User: The target is a bacterial GIY-YIG domain-containing protein.

Target sequence: MNNTMIEYNEGSHIYYVYIITNKYRSTYYIGITNNLSIRLQQHKENIEKGIKTFASKYNIEFLVYYEKFTWVQLAIAREKELKGWRREKKLDLIKSFNDNFEFLNNRFVKDNAIPPVSE

Starting minibinder: EEDFDDADPSEQAEDNQEYRVHLAIRKALGKPPVSKDEWVKESDKSYDEAQKLKGRIVTTREKYEWLLEKTDNPKAKAAIRIMLQ

This is the structural model for those sequences.
Amino acid sequence: MNNTMIEYNEGSHIYYVYIITNKYRSTYYIGITNNLSIRLQQHKENIEKGIKTFASKYNIEFLVYYEKFTWVQLAIAREKELKGWRREKKLDLIKSFNDNFEFLNNRFVKDNAIPPVSE
Amino acid sequence: EEDFDDADPSEQAEDNQEYRVHLAIRKALGKPPVSKDEWVKESDKSYDEAQKLKGRIVTTREKYEWLLEKTDNPKAKAAIRIMLQ
């Protein structure tokens, strides 16, 4: 089973379109990445460092929704679509996947010591 | 690695509308305006309070419905209703 998956994944990437929010679930951010665990850590670190971005300024780091893609063009199109939605529609999508708006970050971090790609 | 850390324009627009409504509420109540940074903290606390009372996560609409119930000033109510269209 896993050997077949490994063959398909050599030289290809998994892409995620994801939605994060703040502790109070009042403001939302749509992102795209080929490594969600590293990207979530970057969101957290950017807040700690005071980086001047939308997500950092509004303390947005908690994962509530994600979609997996093997084709980058589809992921880009989906991200663009979601960024066009009003908040209420984004909330409806999240509810269909994650009714209680639980923070799902633990699904993508098994070891908090995982270094960035370049280490 | 492809990382598009751009702001969501629709979220920025909705966030800006909430801030403008907050300023209108303060004006109706005879209070001076506040900075957006100060308002963000007040807004977070307002959502936290509403969620504690409901015992669950509240939507933006539900938070403003709750705020409408607690507000007596007619001009402040009118401002809150902008969020409830």
């Amino acid at each position: 089973m896993n050997n077949t998956m490994i063959e398909y994944n050599e030289g290809s990437h998994i892409y995620y379109v994801y939605i994060i929010t703040n502790k109070y679930r009042s403001t939302y951010y749509i992102g795209i990445t080929n490594n969600l665990s590293i990207r979530l850590q970057q969101h957290k670190e950017n807040i700690e460092k005071g980086i001047k971005t939308f997500a950092s300024k509004y303390n947005i780091e908690f994962l509530v929704y994600y979609e997996k893609f093997t084709w980058v063009q589809l992921a880009i199109a989906r991200e663009k679509e979601l960024k066009g939605w009003r908040r209420e529609k984004k909330l409806d999508l999240i509810k269909s996947f994650n009714d209680n708006f639980e923070f799902l970050n633990n699904r993508f971090v098994k070891d908090n010591a995982i270094p960035p790609v370049s280490e | 690695e492809e990382d598009f850390d751009d702001a969501d324009p629709s979220e920025q627009a909705e966030d800006n509308q909430e801030y403008r409504v907050h300023l209108a509420i303060r004006k109706a109540l005879g209070k001076p305006p506040v900075s957006k940074d100060e308002w963000v903290k007040e807004s977070d606390k307002s959502y936290d309070e509403a969620q504690k009372l409901k015992g669950r996560i509240v939507t933006t609409r539900e938070k403003y419905e709750w705020l409408l119930e607690k507000t007596d000033n007619p001009k402040a109510k009118a401002a809150i209703r902008i969020m409830l269209q």

Model: All structures and binding effects here are computed predictions, and none is a measurement.

User: What does S10P+E11S do? Binder S10 hydrogen-bonds to the backbone of target K83 and W85, while E11 binds the target's Y28 backbone and forms salt bridges with R87 and K90.

Model: Predicted affinity is much lower, and no reliable pose emerges. Proline has no hydroxyl and serine no charge, so lost polar anchors are a likely cause.

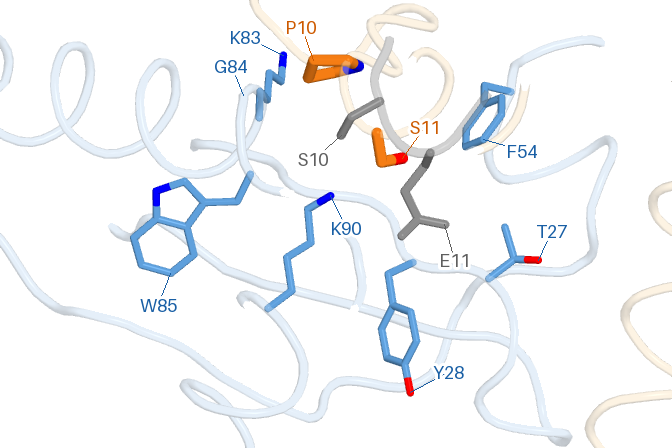
S10P+E11S near target Y28, K83, W85 and K90, with old side chains gray, new ones orange and target residues blue. Each close-up shows one of several predicted models, with close polar atoms joined by dashes; a bond that most other predictions lack is treated as absent in the text.

User: And D5E+D44N? Loop residue D5 contacts target Y29, R39 and T53, and D44 in helix 2 rests on target Y24.

Model: Predicted affinity is about the same, so the parent sequence stays. E5 has no steady partner, but N44 adds a hydrogen bond to target S26, and binder F4 gains packing. Gains and losses may cancel.

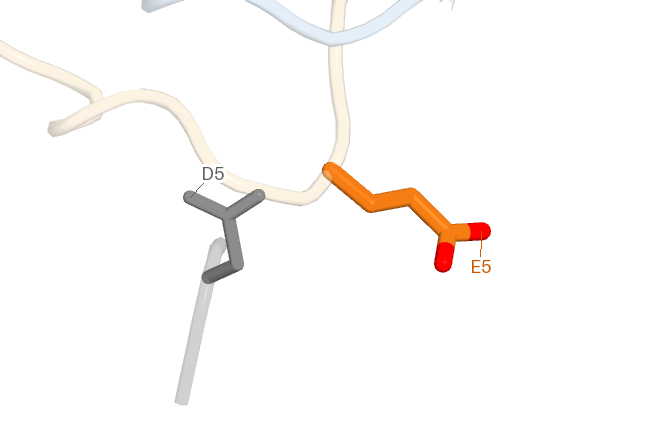
D5E, with the old binder overlaid on the new pose and no target residue nearby.

User: What about A7E+D44E? A7 lies against target F54, and D44 against target Y24.

Model: This is a far poorer predicted binder, with no trustworthy pose. A charged glutamate may suit F54's nonpolar ring badly, though D44E could also be responsible.

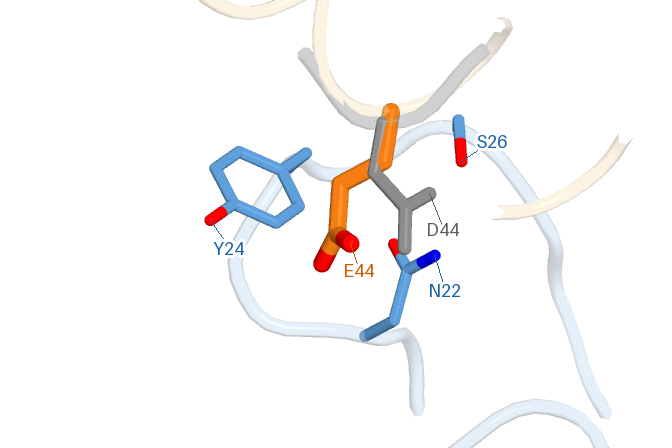
D44E placed on the parent's pose, near target N22, Y24 and S26.

User: Next is D5G+E14Y. D5 has a salt bridge to target R39, and E14 in helix 1 touches target R87 and hydrogen-bonds to its backbone.

Model: Predicted affinity is lower, and the pose is uncertain. Glycine may loosen the loop, but its effect can't be separated from the tyrosine's.

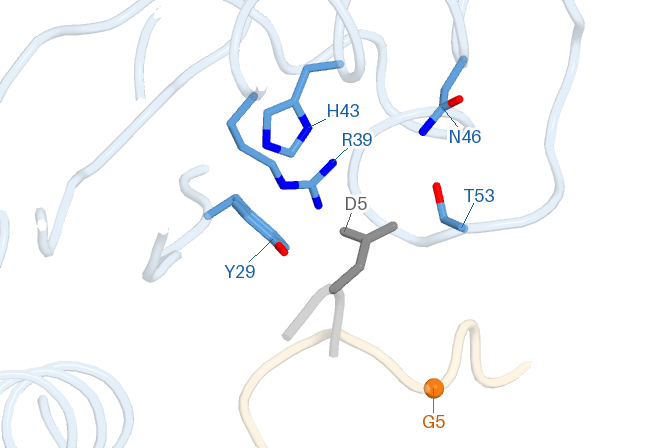
D5G placed on the parent's pose, near target Y29, R39 and T53.

User: How does D15A+D44N fare? D15 in helix 1 hydrogen-bonds to target Y58, and D44 rests on target Y24.

Model: It is a better predicted binder and becomes the parent sequence. A15 still packs against Y58, and N44 bonds to target S26. The pose shifts: binder D5 lets go while F4 settles against target K52, T53 and F54. Y58 may prefer a small nonpolar neighbor, though neither mutation is tested alone.

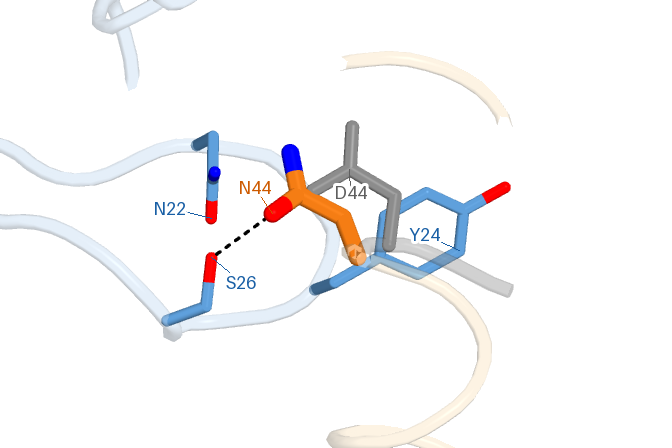
D44N beside target N22, Y24 and S26.

User: What about A24E+K54L, in helices 1 and 2? Neither binder residue steadily touches the target.

Model: Predicted affinity is lower. The new side chains make no steady contact either, so the contacts don't explain the drop.

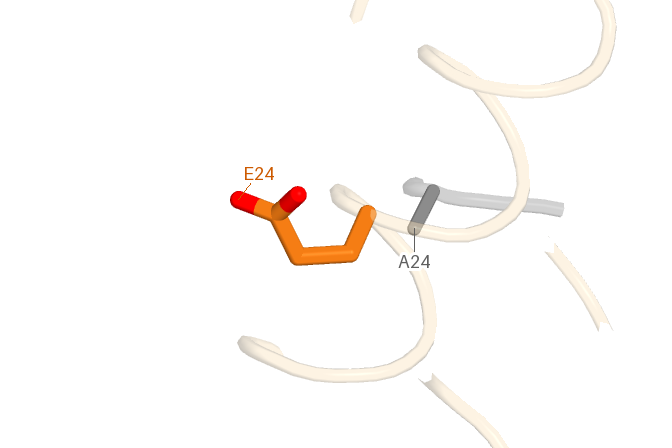
A24E, with no target residue close enough to draw.

User: And E14Y+T60S? E14 lies against target R87, and T60 in helix 3 hydrogen-bonds to it.

Model: The mutant is a poorer predicted binder. Y14 still packs on R87, but S60 only grazes it, and binder E18 loses its salt bridge to it. A weaker hold on that arginine may be the cost.

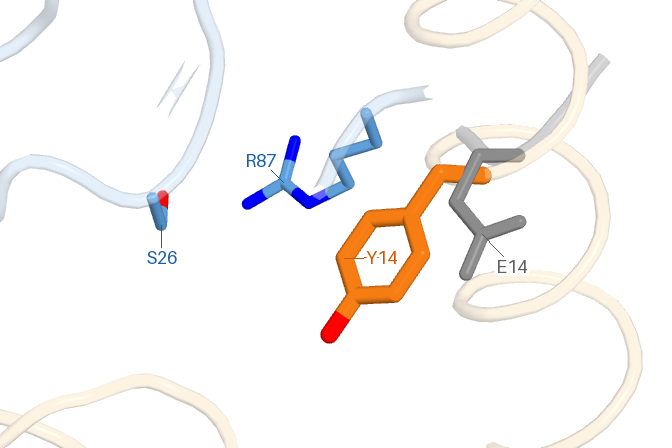
E14Y beside target S26 and R87.

User: What if it's E14Y+V40Y? E14 touches target R87, and V40 in helix 2 touches target Y58.

Model: Predicted affinity is lower than the parent's. Y40 adds hydrogen bonds to target N22 and the Y58 backbone, but binder A15 leaves Y58 and the E18 salt bridge breaks again. The bulky rings may displace useful neighbors.

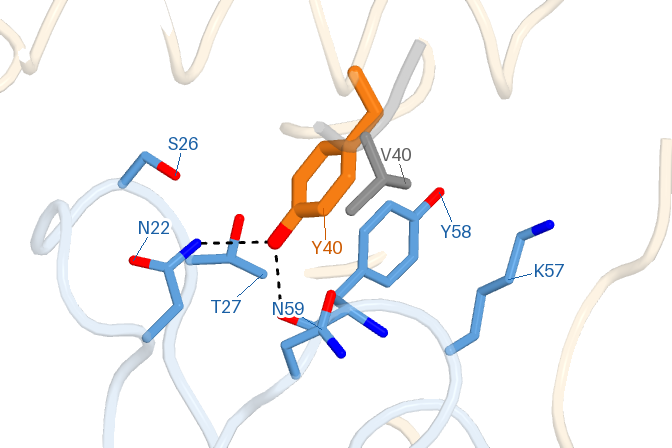
V40Y among target N22, K57 and Y58.

User: Next is S43R+T60S. S43 in helix 2 has no steady partner, and T60 hydrogen-bonds to target R87.

Model: Predicted affinity is higher, making this the parent sequence. R43 reaches target T27 with a hydrogen bond, and binder Y47 and D48 gain contacts with target Y24. These gains plausibly outweigh the losses, which include both S60 and E18 letting go of R87.

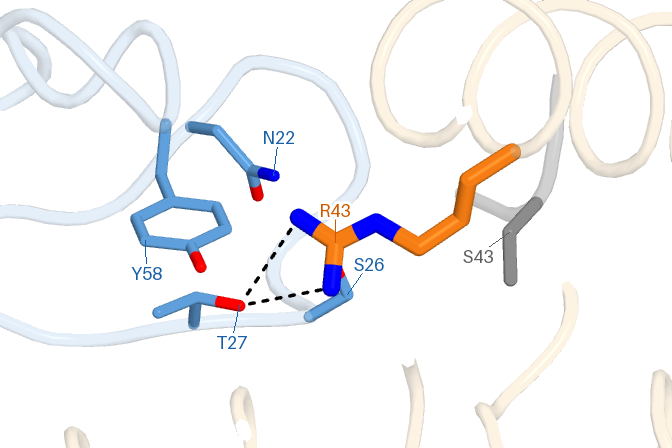
S43R near target S26, T27 and Y58.

User: What does W39F+Y47L do in helix 2? W39 packs against target Y58, and Y47 against target Y24 and S26.

Model: It gives a much poorer predicted binder. F39 loses Y58, and L47 keeps only Y24. The smaller side chains probably cannot cover the same surface.

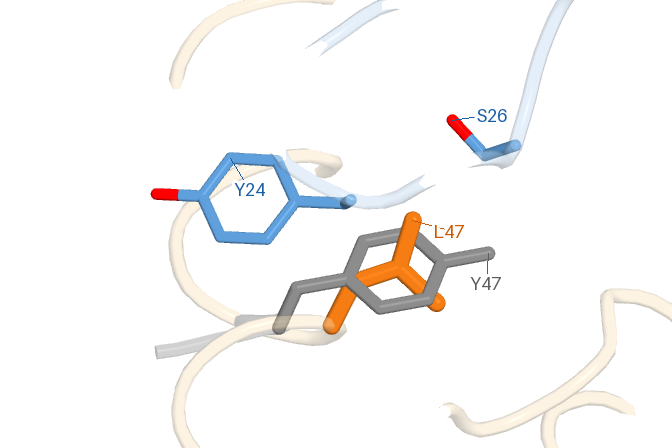
Y47L beside target Y24 and S26.

User: And D6W+D37W? Loop residue D6 touches target Y29, and D37 in helix 2 forms a salt bridge with target K57.

Model: Predicted affinity is far lower. W6 lies against target T27 and F54, and W37 touches K57 with no charge to pair. The pose shifts, pulling binder F4 off F54 and bringing R43 near the like-charged target R87. Added bulk and poorer charge matching may both contribute.

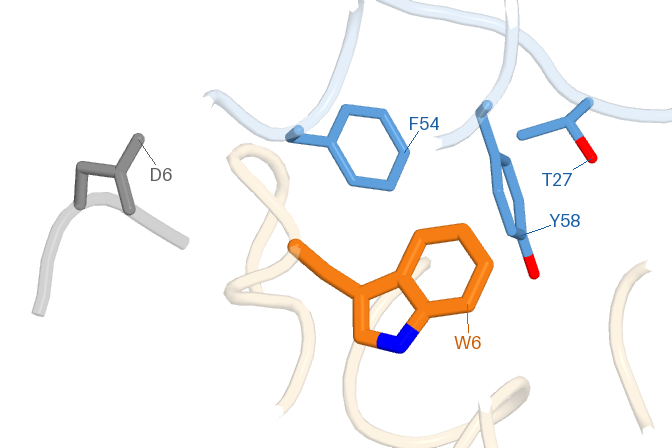
D6W near target T27, F54 and Y58, with the old binder overlaid on the new pose.

User: How about D8R+E11S? Both original residues form salt bridges with target K90, and E11 also binds target R87 and Y28.

Model: This mutant is a far poorer predicted binder and has no dependable pose. Removing two acids and adding an arginine probably works against this positively charged patch.

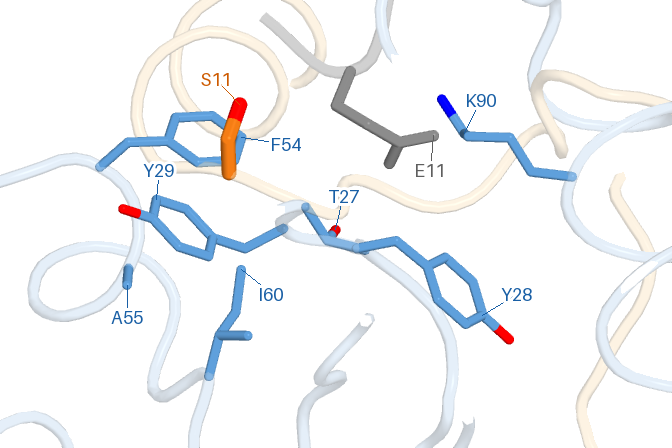
E11S placed on the parent's pose, near target Y28, F54 and K90.

User: What about E14Y+Q51E? E14 rests on target R87, and Q51 in helix 2 just brushes target Y24.

Model: Predicted affinity is higher, and this becomes the parent sequence. Y14 packs against R87, E51 packs against Y24, and binder R43 adds a hydrogen bond to target S26. Earlier E14Y mutants fared worse, so Q51E may supply the gain, or tyrosine may cost less now that binder E18's salt bridge is already gone.

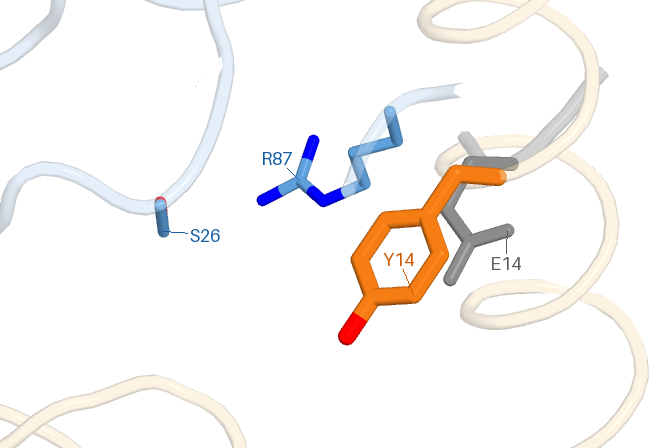
E14Y next to target S26 and R87.

User: And D8E+E11D? D8 touches target I30 and pairs with K90. E11 pairs with target R87, binds the Y28 backbone and packs against Y28 and F54.

Model: Predicted affinity is much lower. Both salt bridges and the backbone bond survive, but the shorter D11 misses F54. Side-chain length may matter alongside charge, though that one loss hardly explains so large a drop.

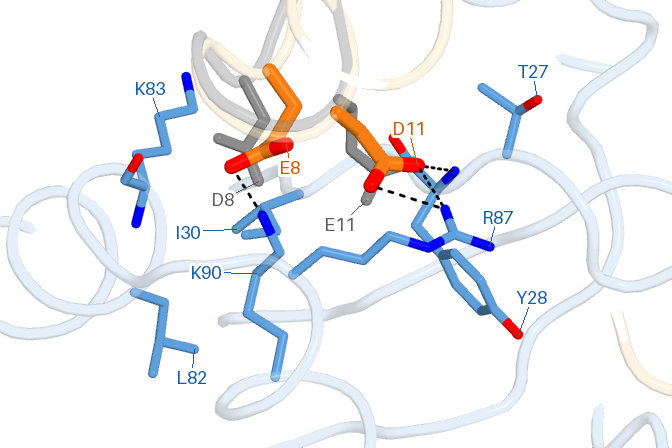
D8E+E11D among target Y28, I30, R87 and K90.

User: What does K36E+E51D do? K36 in helix 2 lies against target K57, and E51 against target Y24.

Model: The result is a much poorer predicted binder. E36 gains a salt bridge to K57 and a hydrogen bond to target Y58, but D51 scarcely reaches Y24, and binder F4 loses target K52, F54 and K57. The lost packing seems to outweigh the new polar bonds.

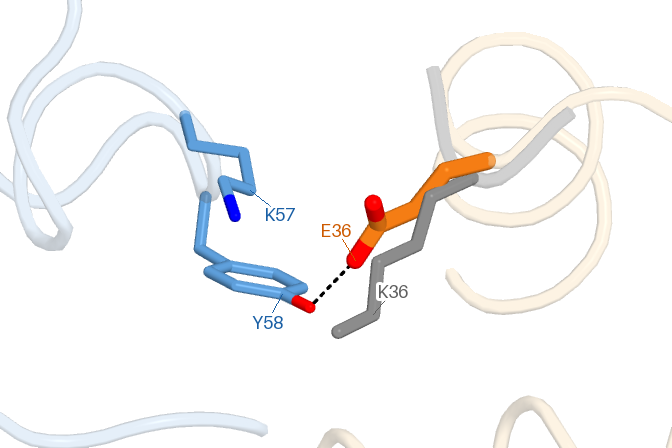
K36E beside target K57 and Y58.

User: How does D6L+Y47H fare? D6 touches target Y29 and hydrogen-bonds to the F54 backbone, while Y47 covers target Y24 and S26.

Model: Predicted affinity is far lower, with no reliable pose. Leucine's side chain cannot hydrogen-bond and histidine offers a smaller ring, so either could be the cause.

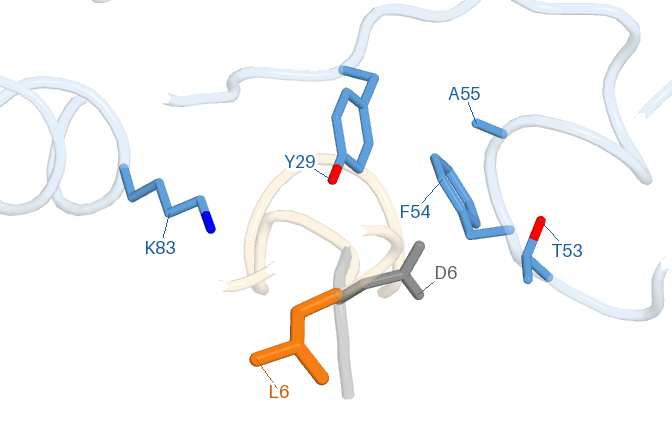
D6L near target Y29, T53 and F54.

User: And D6E+V40A? D6 holds target Y29 and the F54 backbone, and V40 packs against target Y58.

Model: It is a far poorer predicted binder. E6 loses the backbone bond, A40 barely reaches Y58, and binder F4 slips off target F54 and K57. Both positions may need a close fit in size.

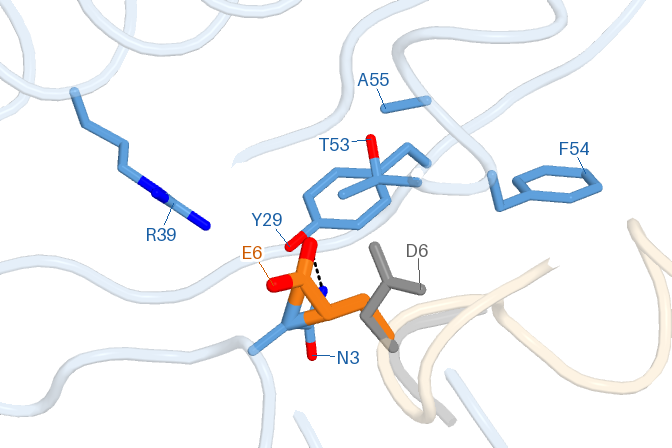
D6E near target Y29, T53 and F54.

User: Which design is best overall, and what does this target want?

Model: The best carries E14Y+D15A+S43R+D44N+Q51E+T60S. Its predicted affinity is much higher than the starting design's, and its interface is modelled with confidence.

Final sequence: EEDFDDADPSEQAYANQEYRVHLAIRKALGKPPVSKDEWVKERNKSYDEAEKLKGRIVTSREKYEWLLEKTDNPKAKAAIRIMLQ

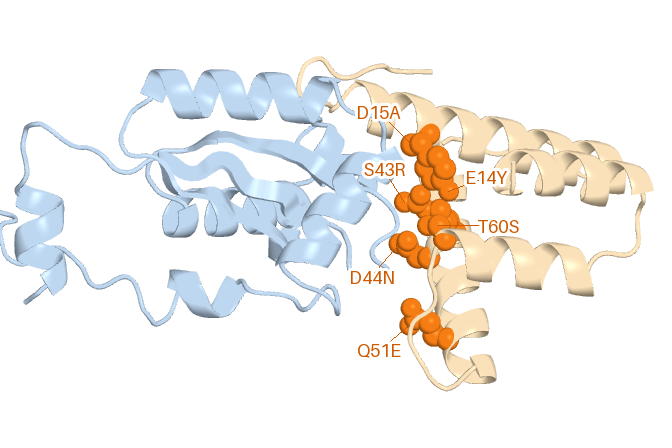
The final complex, with the target pale blue, the binder pale orange and side chains that differ from the start as orange spheres.

Because the mutations come in pairs, preferences at single positions are inferences. The predictions favor acids of the right length facing the target's basic residues: binder D8 with K90, E11 with R87 and D37 with K57. They also favor short polar side chains at binder D6, which bonds to the target's F54 backbone, and S10, which bonds to target K90.

For packing, they favor aromatic F4 and small A7 against target F54, and nonpolar A15, W39 and V40 around target Y58. Along the target's Y24 to T27 loop, they favor a long hydrogen-bond donor at binder R43, a large ring at Y47, and polar N44, D48 and E51 against Y24.

The predictions argue against removing the acids at binder positions 8 and 11, replacing D6, shrinking W39, Y47 or E51, and resizing V40. They also disfavor new contacts that come at the expense of F4's packing.